Biochemist: The target is a STAS domain-containing protein from Ignavibacteriota: MRAVIENFEKLLVNDIVIEVVNLTRATHNEADQLKKNLDASIENNEKKIIVDLSHCEFIDPTFLGVLVLALKSIAKIGGDIRLVKPDQTLKDLTGKNGTLNVFNIYESVNEAVKSFEIKGDQNYYLGNGAPLLI

The starting binder is a nanobody, numbered sequentially: EVQLVESGGGVVQPGGSLRLSCAASGFTFSNDVEAWYRQAAGIERELIASIILGDLIIYVDSVKGRFTISRDNSENTMYLQMNSLRAEDTGLYYCARHDLDDVSGEYWGQGTLVTVSS

Predicted starting complex, target first:
Amino acid sequence: MRAVIENFEKLLVNDIVIEVVNLTRATHNEADQLKKNLDASIENNEKKIIVDLSHCEFIDPTFLGVLVLALKSIAKIGGDIRLVKPDQTLKDLTGKNGTLNVFNIYESVNEAVKSFEIKGDQNYYLGNGAPLLI
Amino acid sequence: EVQLVESGGGVVQPGGSLRLSCAASGFTFSNDVEAWYRQAAGIERELIASIILGDLIIYVDSVKGRFTISRDNSENTMYLQMNSLRAEDTGLYYCARHDLDDVSGEYWGQGTLVTVSS
């Protein structure tokens, strides 16, 4: 048996699923596994998902497409996918005009977890009022 | 069986315009990611524009405001409208597609050459 660093790691904090992306380069090569993981969580009625992109220094359009597709799917069950922002080298994705603006994005896992614990109209507070083009 | 064929490349003066086409066969647009890449001499292929899920559009900074990516589902064709062309836009332009419901790999066209020179 060999020790292998998993490309994706699933953590649970209460009812929050955290999908940790252990990839410096998140591309189409790994997108299928991400899709399987997120689909499984959504089919299991997991409504609070965090995808931790903090290790990513590159994300291609296919990997982004999987994230967006999953966001649309989880919305149908009343859930949300929230992100931990990628490495600073990808700041253009997370900026005001960035592609990831459809998501609620946080600086750390702790901040993303706290975002699900803050009640009231958090959808209004978090700034992307119609993230799914609804 | 999936094929992508680019066309519309050519020689144009700085400030000019070209419209590239990427005709697709063997599939219809669905949950997919389409993109245009370019490759200048001696440089690795770089993303320039993408349509994600038929909806979200990405441009790299060097082409924003000058290039427009679009698709026509009735013609199974993706387009790249290139305006205000510059010498640094010279290169071989490739279209690419990835089906998110079938992640068996990328599909690429053969490329169409764009030359911007006086």
């Amino acid at each position: 048996m060999r020790a292998v660093i998993e490309n994706f790691e699933k953590l649970l904090v209460n009812d929050i699923v955290i999908e940790v992306v252990n990839l410096t380069r998140a591309t189409h090569n790994e997108a299928d596994q991400l899709k399987k993981n997120l689909d499984a969580s959504i089919e299991n009625n997991e409504k609070k998902i965090i995808v931790d992109l903090s290790h990513c220094e590159f994300i291609d359009p296919t990997f982004l497409g999987v994230l967006v597709l999953a966001l649309k799917s989880i919305a149908k069950i009343g859930g949300d996918i929230r992100l931990v922002k990628p490495d600073q080298t990808l700041k253009d994705l997370t900026g005001k005009n960035g592609t990831l603006n459809v998501f609620n994005i946080y600086e750390s896992v702790n901040e993303a977890v706290k975002s699900f614990e803050i009640k009231g109209d958090q959808n209004y507070y978090l700034g992307n009022g119609a993230p799914l083009l609804i | 069986e999936v094929q992508l064929v680019e066309s519309g490349g050519g020689v144009v003066q700085p400030g000019g315009s070209l419209r590239l086409s990427c005709a697709a066969s063997g599939f219809t647009f669905s949950n997919d990611v389409e993109a245009w890449y370019r490759q200048a001499a001696g440089i690795e292929r770089e993303l320039i524009a993408s349509i994600i899920l038929g909806d979200l559009i990405i441009y790299v900074d060097s082409v924003k405001g000058r290039f427009t990516i679009s698709r026509d589902n009735s013609e199974n064709t993706m387009y790249l409208q290139m305006n205000s062309l510059r010498a640094e836009d010279t290169g071989l332009y490739y279209c690419a597609r990835h089906d998110l419901d079938d992640v068996s790999g990328e599909y690429w066209g053969q490329g169409t050459l764009v030359t911007v020179s006086s």

Structural biologist: All structures and binding effects here are predictions from modelled interfaces, not measurements.

Biochemist: What does N31D, in the binder's CDR1, do?

Structural biologist: It reduces predicted binding, so the starting design remains the incumbent, the best so far. Asn31 only grazes the target's Leu69. A charge beside that leucine may be unwelcome, but the Asp31 variant has no reliably modelled pose to confirm this.

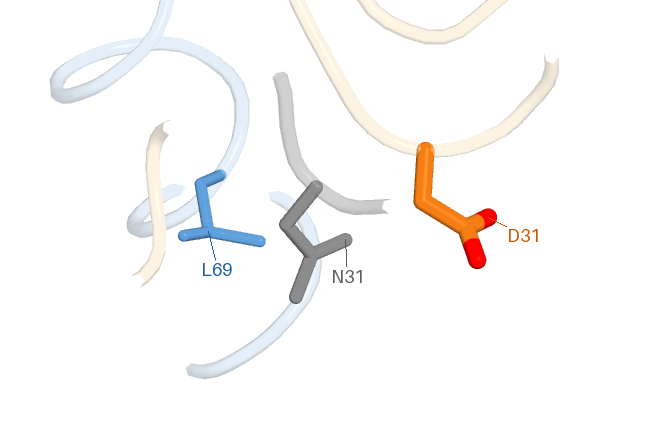
N31D beside target Leu69, with the old side chain gray, the new one orange and target residues blue. The close-ups each come from a single predicted structure, whose polar contacts are dashed; the description keeps to bonds found in a majority of the models.

Biochemist: What about I57P in CDR2 together with V103L in CDR3?

Structural biologist: The pair comes out ahead in the prediction and becomes the incumbent. Val103 rests against the target's Asp32, while the longer leucine also reaches Ala31 and Lys35, plausibly covering more of that helix. Pro57 brushes target Thr99, where isoleucine has no lasting contact.

Elsewhere, binder Ile52 shifts from target Pro61 to Gly65 and Val68, binder Lys64 gains a salt bridge to Asp92, and binder Asp55 loses one to Lys72. This step alone cannot divide the credit between the replacements.

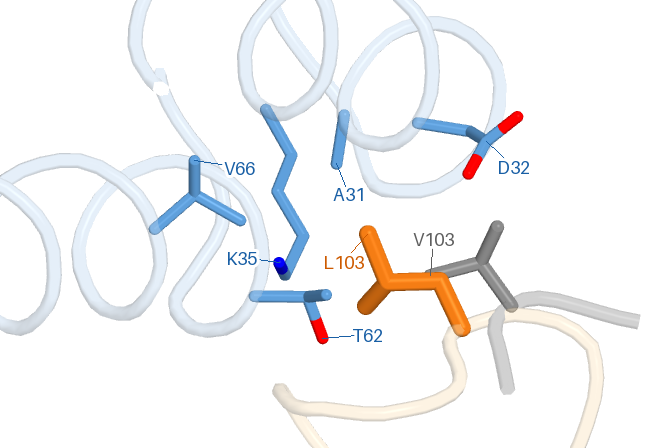
V103L among target Ala31, Asp32, Lys35 and Val66.

Biochemist: And H98Q, in CDR3?

Structural biologist: Predicted affinity increases, and Gln98 is carried forward. His98 lies against the target's His28 and Thr62 and hydrogen-bonds to the threonine. The more flexible glutamine keeps only the packing against Thr62, so the contacts do not explain the gain.

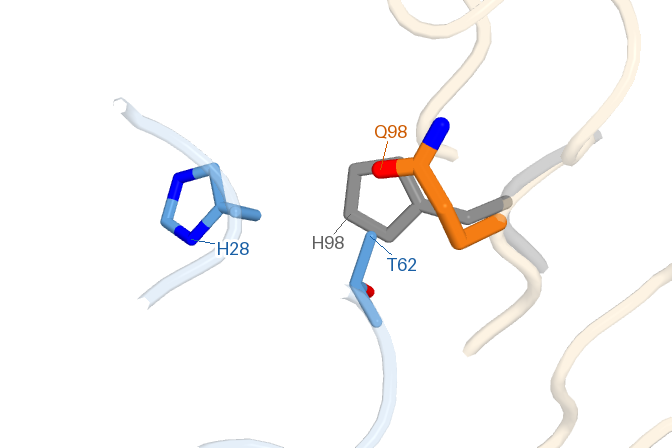
H98Q with target His28 and Thr62.

Biochemist: How does L103P fare?

Structural biologist: It scores below the incumbent. In that design Leu103 spans the target's Ala31, Asp32, Lys35 and Val66, whereas proline meets only Asp32. Its compact ring probably cannot cover the patch, and a new salt bridge from binder Asp101 to Lys35 apparently does not compensate.

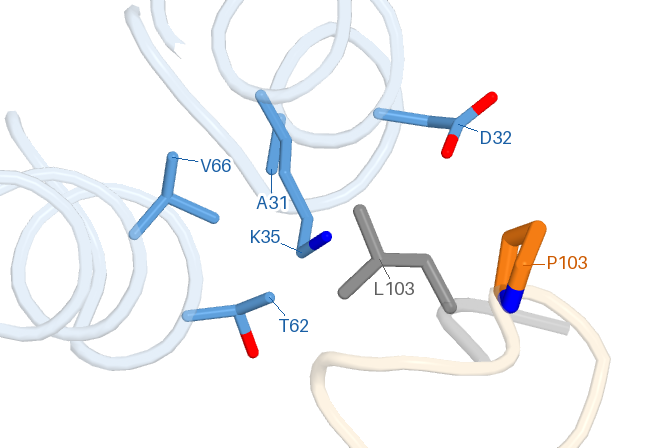
L103P near target Ala31, Asp32, Lys35 and Val66.

Biochemist: And L103D, at the same position?

Structural biologist: That is predicted to destabilize the complex greatly. Aspartate also retains only the target's Asp32, and now sets one negative charge beside another. Repulsion added to lost packing could explain why it fares worse than proline. The bridge from binder Asp101 to Lys35 appears again, while binder Leu56 loses target Val68. Leu103 stays.

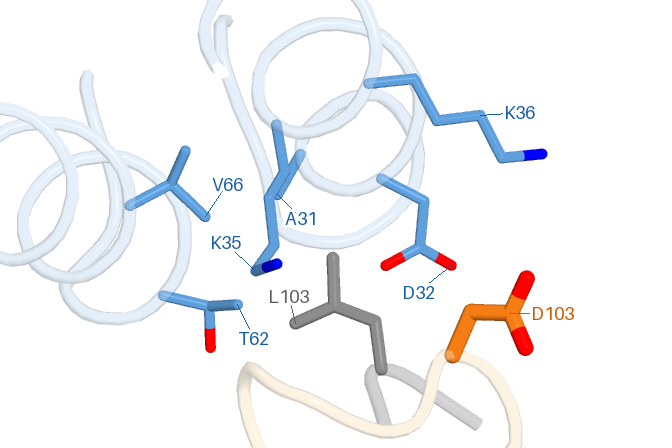
L103D with target Ala31, Asp32, Lys35 and Val66.

Biochemist: What happens with I52N, in CDR2?

Structural biologist: Predicted binding is sharply reduced. Ile52 sits against Leu64, Gly65 and Val68, a nonpolar face of a target helix. A polar amide would probably shed water there without finding hydrogen-bond partners, although the variant's pose is too uncertain to say where Asn52 goes.

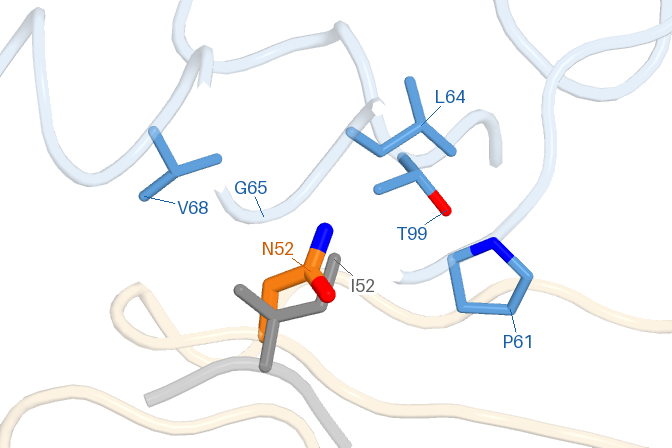
I52N by target Leu64, Gly65 and Val68.

Biochemist: Suppose L56V in CDR2 is combined with D101E in CDR3.

Structural biologist: The combination comes out behind in the prediction. Leu56 touches the target's Val68, Thr99 and Val102, but the shorter valine reaches only Thr99. Binder position 101 skims Lys35 and Leu69 with either acid. Lost nonpolar packing is a plausible cause, though neither replacement is isolated.

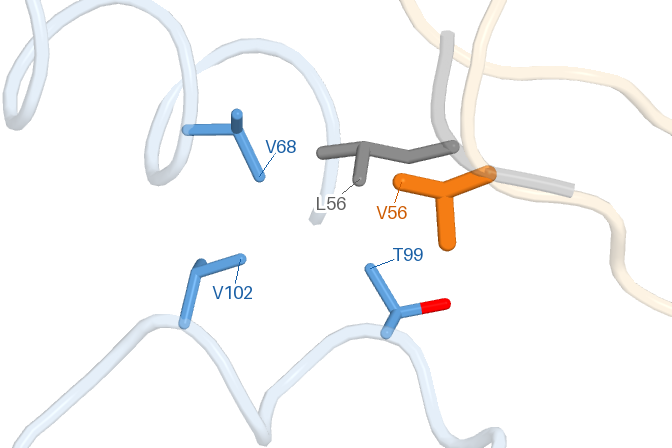
L56V with target Val68, Thr99 and Val102.

Biochemist: What does P57N do on its own?

Structural biologist: Predicted affinity decreases, so proline stays. In the incumbent's model, the backbone of Pro57 hydrogen-bonds to target Thr99, which asparagine merely brushes. Binder Ile52 also loses Gly65, although binder Asp55 regains its bridge to Lys72. Proline may help by restricting the loop's shape.

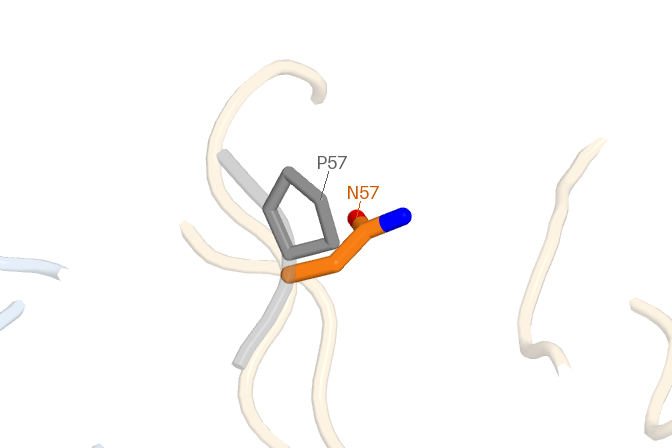
P57N, with no target residue near enough to be drawn.

Biochemist: How about L100V, in CDR3?

Structural biologist: It scores far below the incumbent. Leu100 contacts the target's Gly65 and Leu69, and valine keeps both while adding Val66. Around it, however, binder Ile52 loses Gly65, Gln98 loses Thr62 and Leu103 loses Val66, though Ile58 gains Leu64. Valine branches closer to the backbone, which may disturb how the neighboring side chains settle.

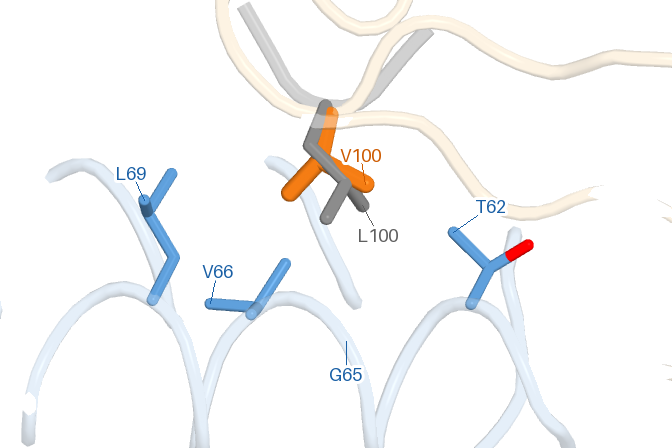
L100V against target Gly65, Val66 and Leu69.

Biochemist: And E106L, further along CDR3?

Structural biologist: Predicted binding is essentially unchanged, and Glu106 is retained. Neither side chain holds a consistent contact with the target in this background, which may be why exchanging a charge for a hydrocarbon matters so little.

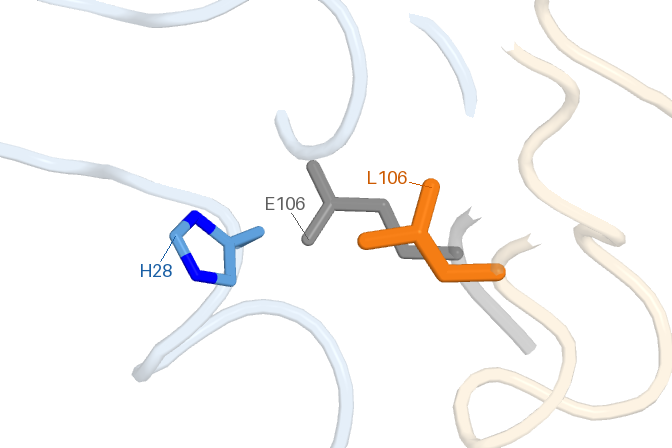
E106L with target His28.

Biochemist: What comes of L53W, in CDR2?

Structural biologist: A large decrease in predicted affinity. Leu53 lies on the target's Val68 and Leu69, while tryptophan keeps Val68 but trades Leu69 for Lys72. Binder Ile58 also picks up Leu64. The broad, rigid ring presumably fits this helix surface less well than leucine does, despite offering more nonpolar area.

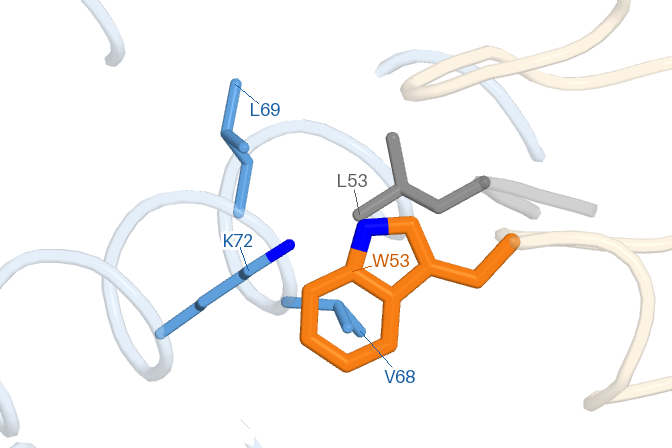
L53W beside target Val68, Leu69 and Lys72.

Biochemist: Back at position 52, what does I52M give?

Structural biologist: It comes out far behind in the prediction. Methionine keeps the target's Leu64 and Gly65 but exchanges Val68 for Thr99. Since both asparagine and methionine fare badly, being nonpolar seems insufficient here. The site probably favors isoleucine's compact, branched shape.

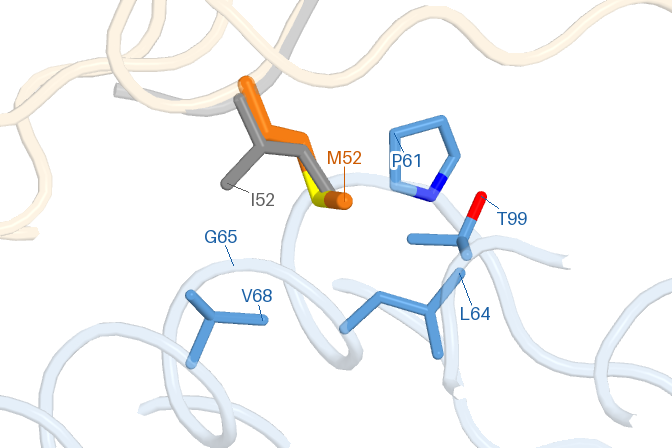
I52M among target Leu64, Gly65, Val68 and Thr99.

Biochemist: And D55E, also in CDR2?

Structural biologist: This replacement is predicted to stabilize the complex, and it joins the incumbent. Asp55 has no dependable partner in the preceding design. Glu55 forms a salt bridge with the target's Lys72, rests against Leu126 and Leu133, and hydrogen-bonds to the backbone of Leu133. The charge is the same, so the extra methylene likely supplies the reach to engage both the helix and the loop near the target's C-terminus.

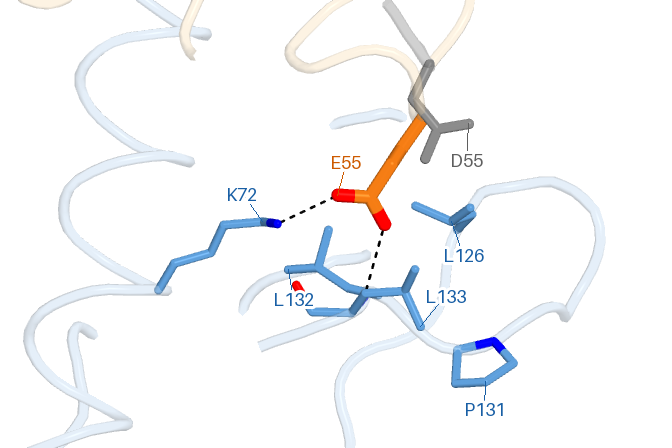
D55E with target Lys72, Leu126 and Leu133.

Biochemist: What about L56Y and P57Y together?

Structural biologist: They score below the new incumbent. Leu56 now contacts the target's Val68, Thr99, Val102 and Leu126. Tyr56 gives up Thr99 and Leu126 and adds Lys72, while position 57 grazes Thr99 either way. Binder Asn31 also loses Leu69, and Ile52 loses Gly65. The cost could come from aromatic bulk, from removing proline, or from both.

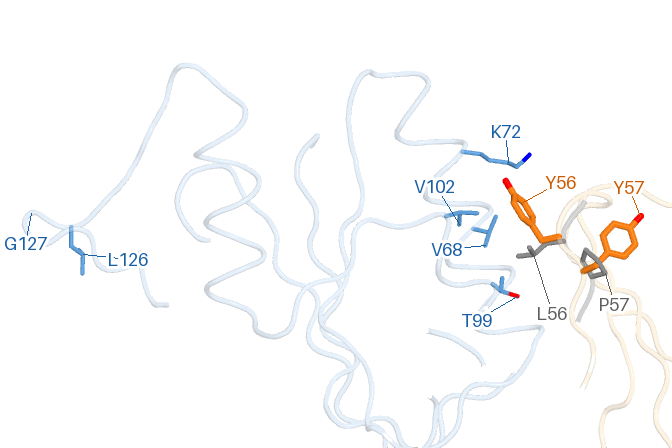
L56Y and P57Y near target Val68, Lys72, Thr99, Val102 and Leu126.

Biochemist: And P57S paired with D101I?

Structural biologist: Predicted binding is reduced. Before and after, binder position 57 only brushes the target's Thr99, and position 101 stays at the fringe of Lys35 and Leu69. Binder Ile52 moves from Gly65 to Pro61. Each step that removes Pro57 loses that Gly65 contact, which fits a role in shaping CDR2, but D101I may contribute here too.

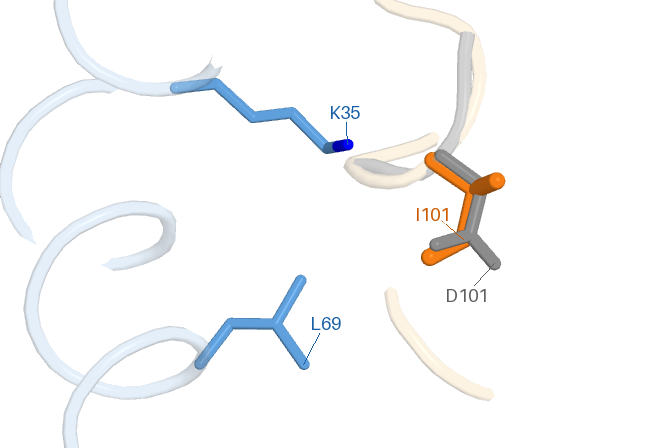
D101I beside target Lys35 and Leu69.

Biochemist: What does L103D do now that Glu55 is present?

Structural biologist: It is again predicted to destabilize the complex, though less severely than before. Leucine's packing against the target's Ala31, Asp32, Lys35 and Val66 disappears, leaving a carboxylate near Asp32. Binder Asp101 once more bridges to Lys35, but lost packing and repulsion probably outweigh that.

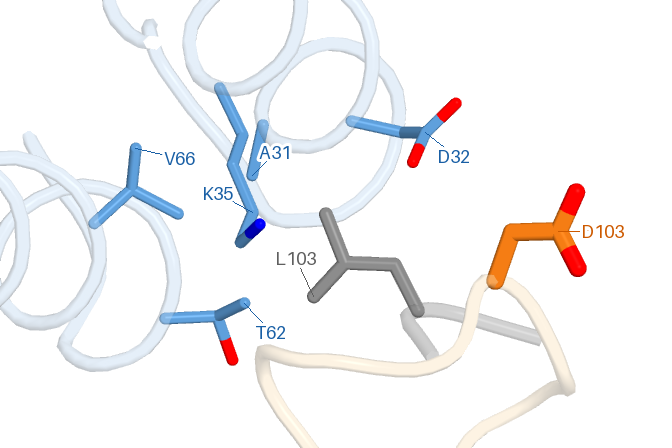
L103D among target Ala31, Asp32, Lys35 and Val66.

Biochemist: How do L56M and Y59D, both in CDR2, fare?

Structural biologist: They come out about level in the prediction and are not adopted. Methionine preserves contact with the target's Val68, Thr99 and Leu126 but not Val102. Asp59 drops tyrosine's faint touch on target Leu93, and binder Ile58 loses Thr99. A flexible nonpolar chain seems tolerable at 56, although the replacements could be offsetting each other.

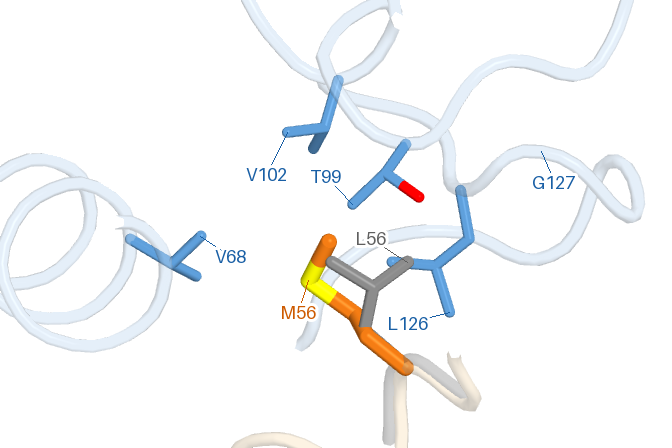
L56M with target Val68, Thr99, Val102 and Leu126.

Biochemist: And I58L, in the same region?

Structural biologist: Predicted affinity stays about the same, so Ile58 remains. Isoleucine sits against the target's Pro61 and Thr99, whereas leucine only skims Leu64, Leu93 and Thr99. Binder Ile52 loses Gly65 here too, so that loss does not always bring a penalty. The contacts do not explain why the looser packing is tolerated.

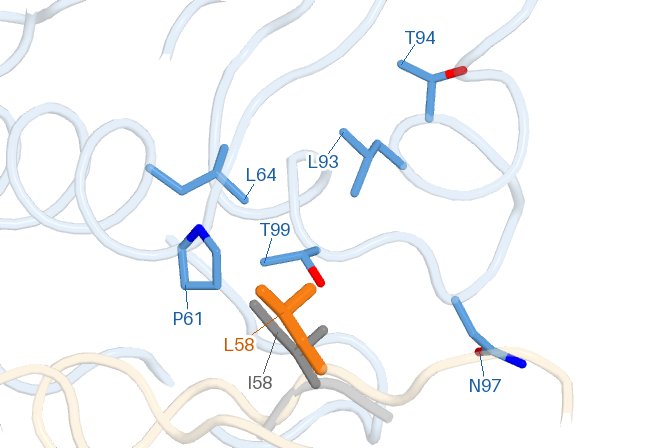
I58L near target Pro61, Leu64, Leu93 and Thr99.

Biochemist: Which design is best overall?

Structural biologist: The one carrying D55E, I57P, H98Q and V103L. It scores far above the start, and its interface is predicted with confidence. Its sequence is: EVQLVESGGGVVQPGGSLRLSCAASGFTFSNDVEAWYRQAAGIERELIASIILGELPIYVDSVKGRFTISRDNSENTMYLQMNSLRAEDTGLYYCARQDLDDLSGEYWGQGTLVTVSS

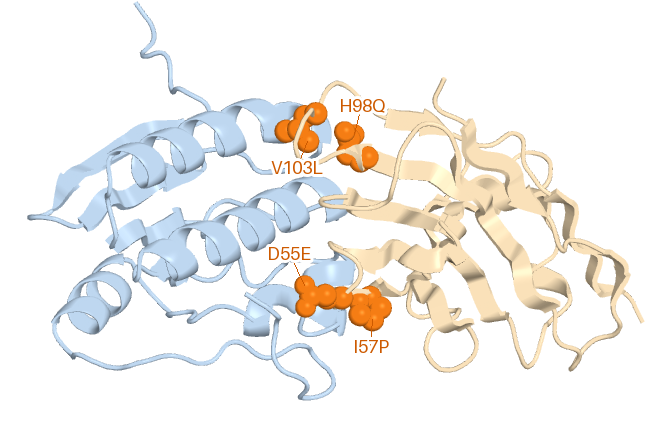
The whole final complex, with the target pale blue, the binder pale orange and the side chains changed by D55E, I57P, H98Q and V103L as orange spheres.

Biochemist: So what does this target want from a binder?

Structural biologist: The predictions favor closely fitted aliphatic side chains along the target helix from Pro61 to Lys72. Binder Ile52, Leu53 and Leu100 appear central, since even nonpolar substitutes there cost a great deal. Leu56 extends that surface toward target Val102 and Leu126, while binder Val33, Leu47, Ser50 and Ile58 gather around Pro61.

Around this core, they favor leucine at 103 to cover target Ala31, Asp32, Lys35 and Val66, and glutamate at 55 to reach Lys72 and the Leu133 backbone. They also prefer glutamine to histidine at 98, and proline at 57, perhaps for loop shape. Positions 58 and 106 each tolerate leucine.

The changes to avoid, on these predictions, are aspartate at 31, aspartate or proline at 103, a polar or unbranched side chain at 52, a bulky ring at 53, and shortening leucine to valine at 100 and possibly 56.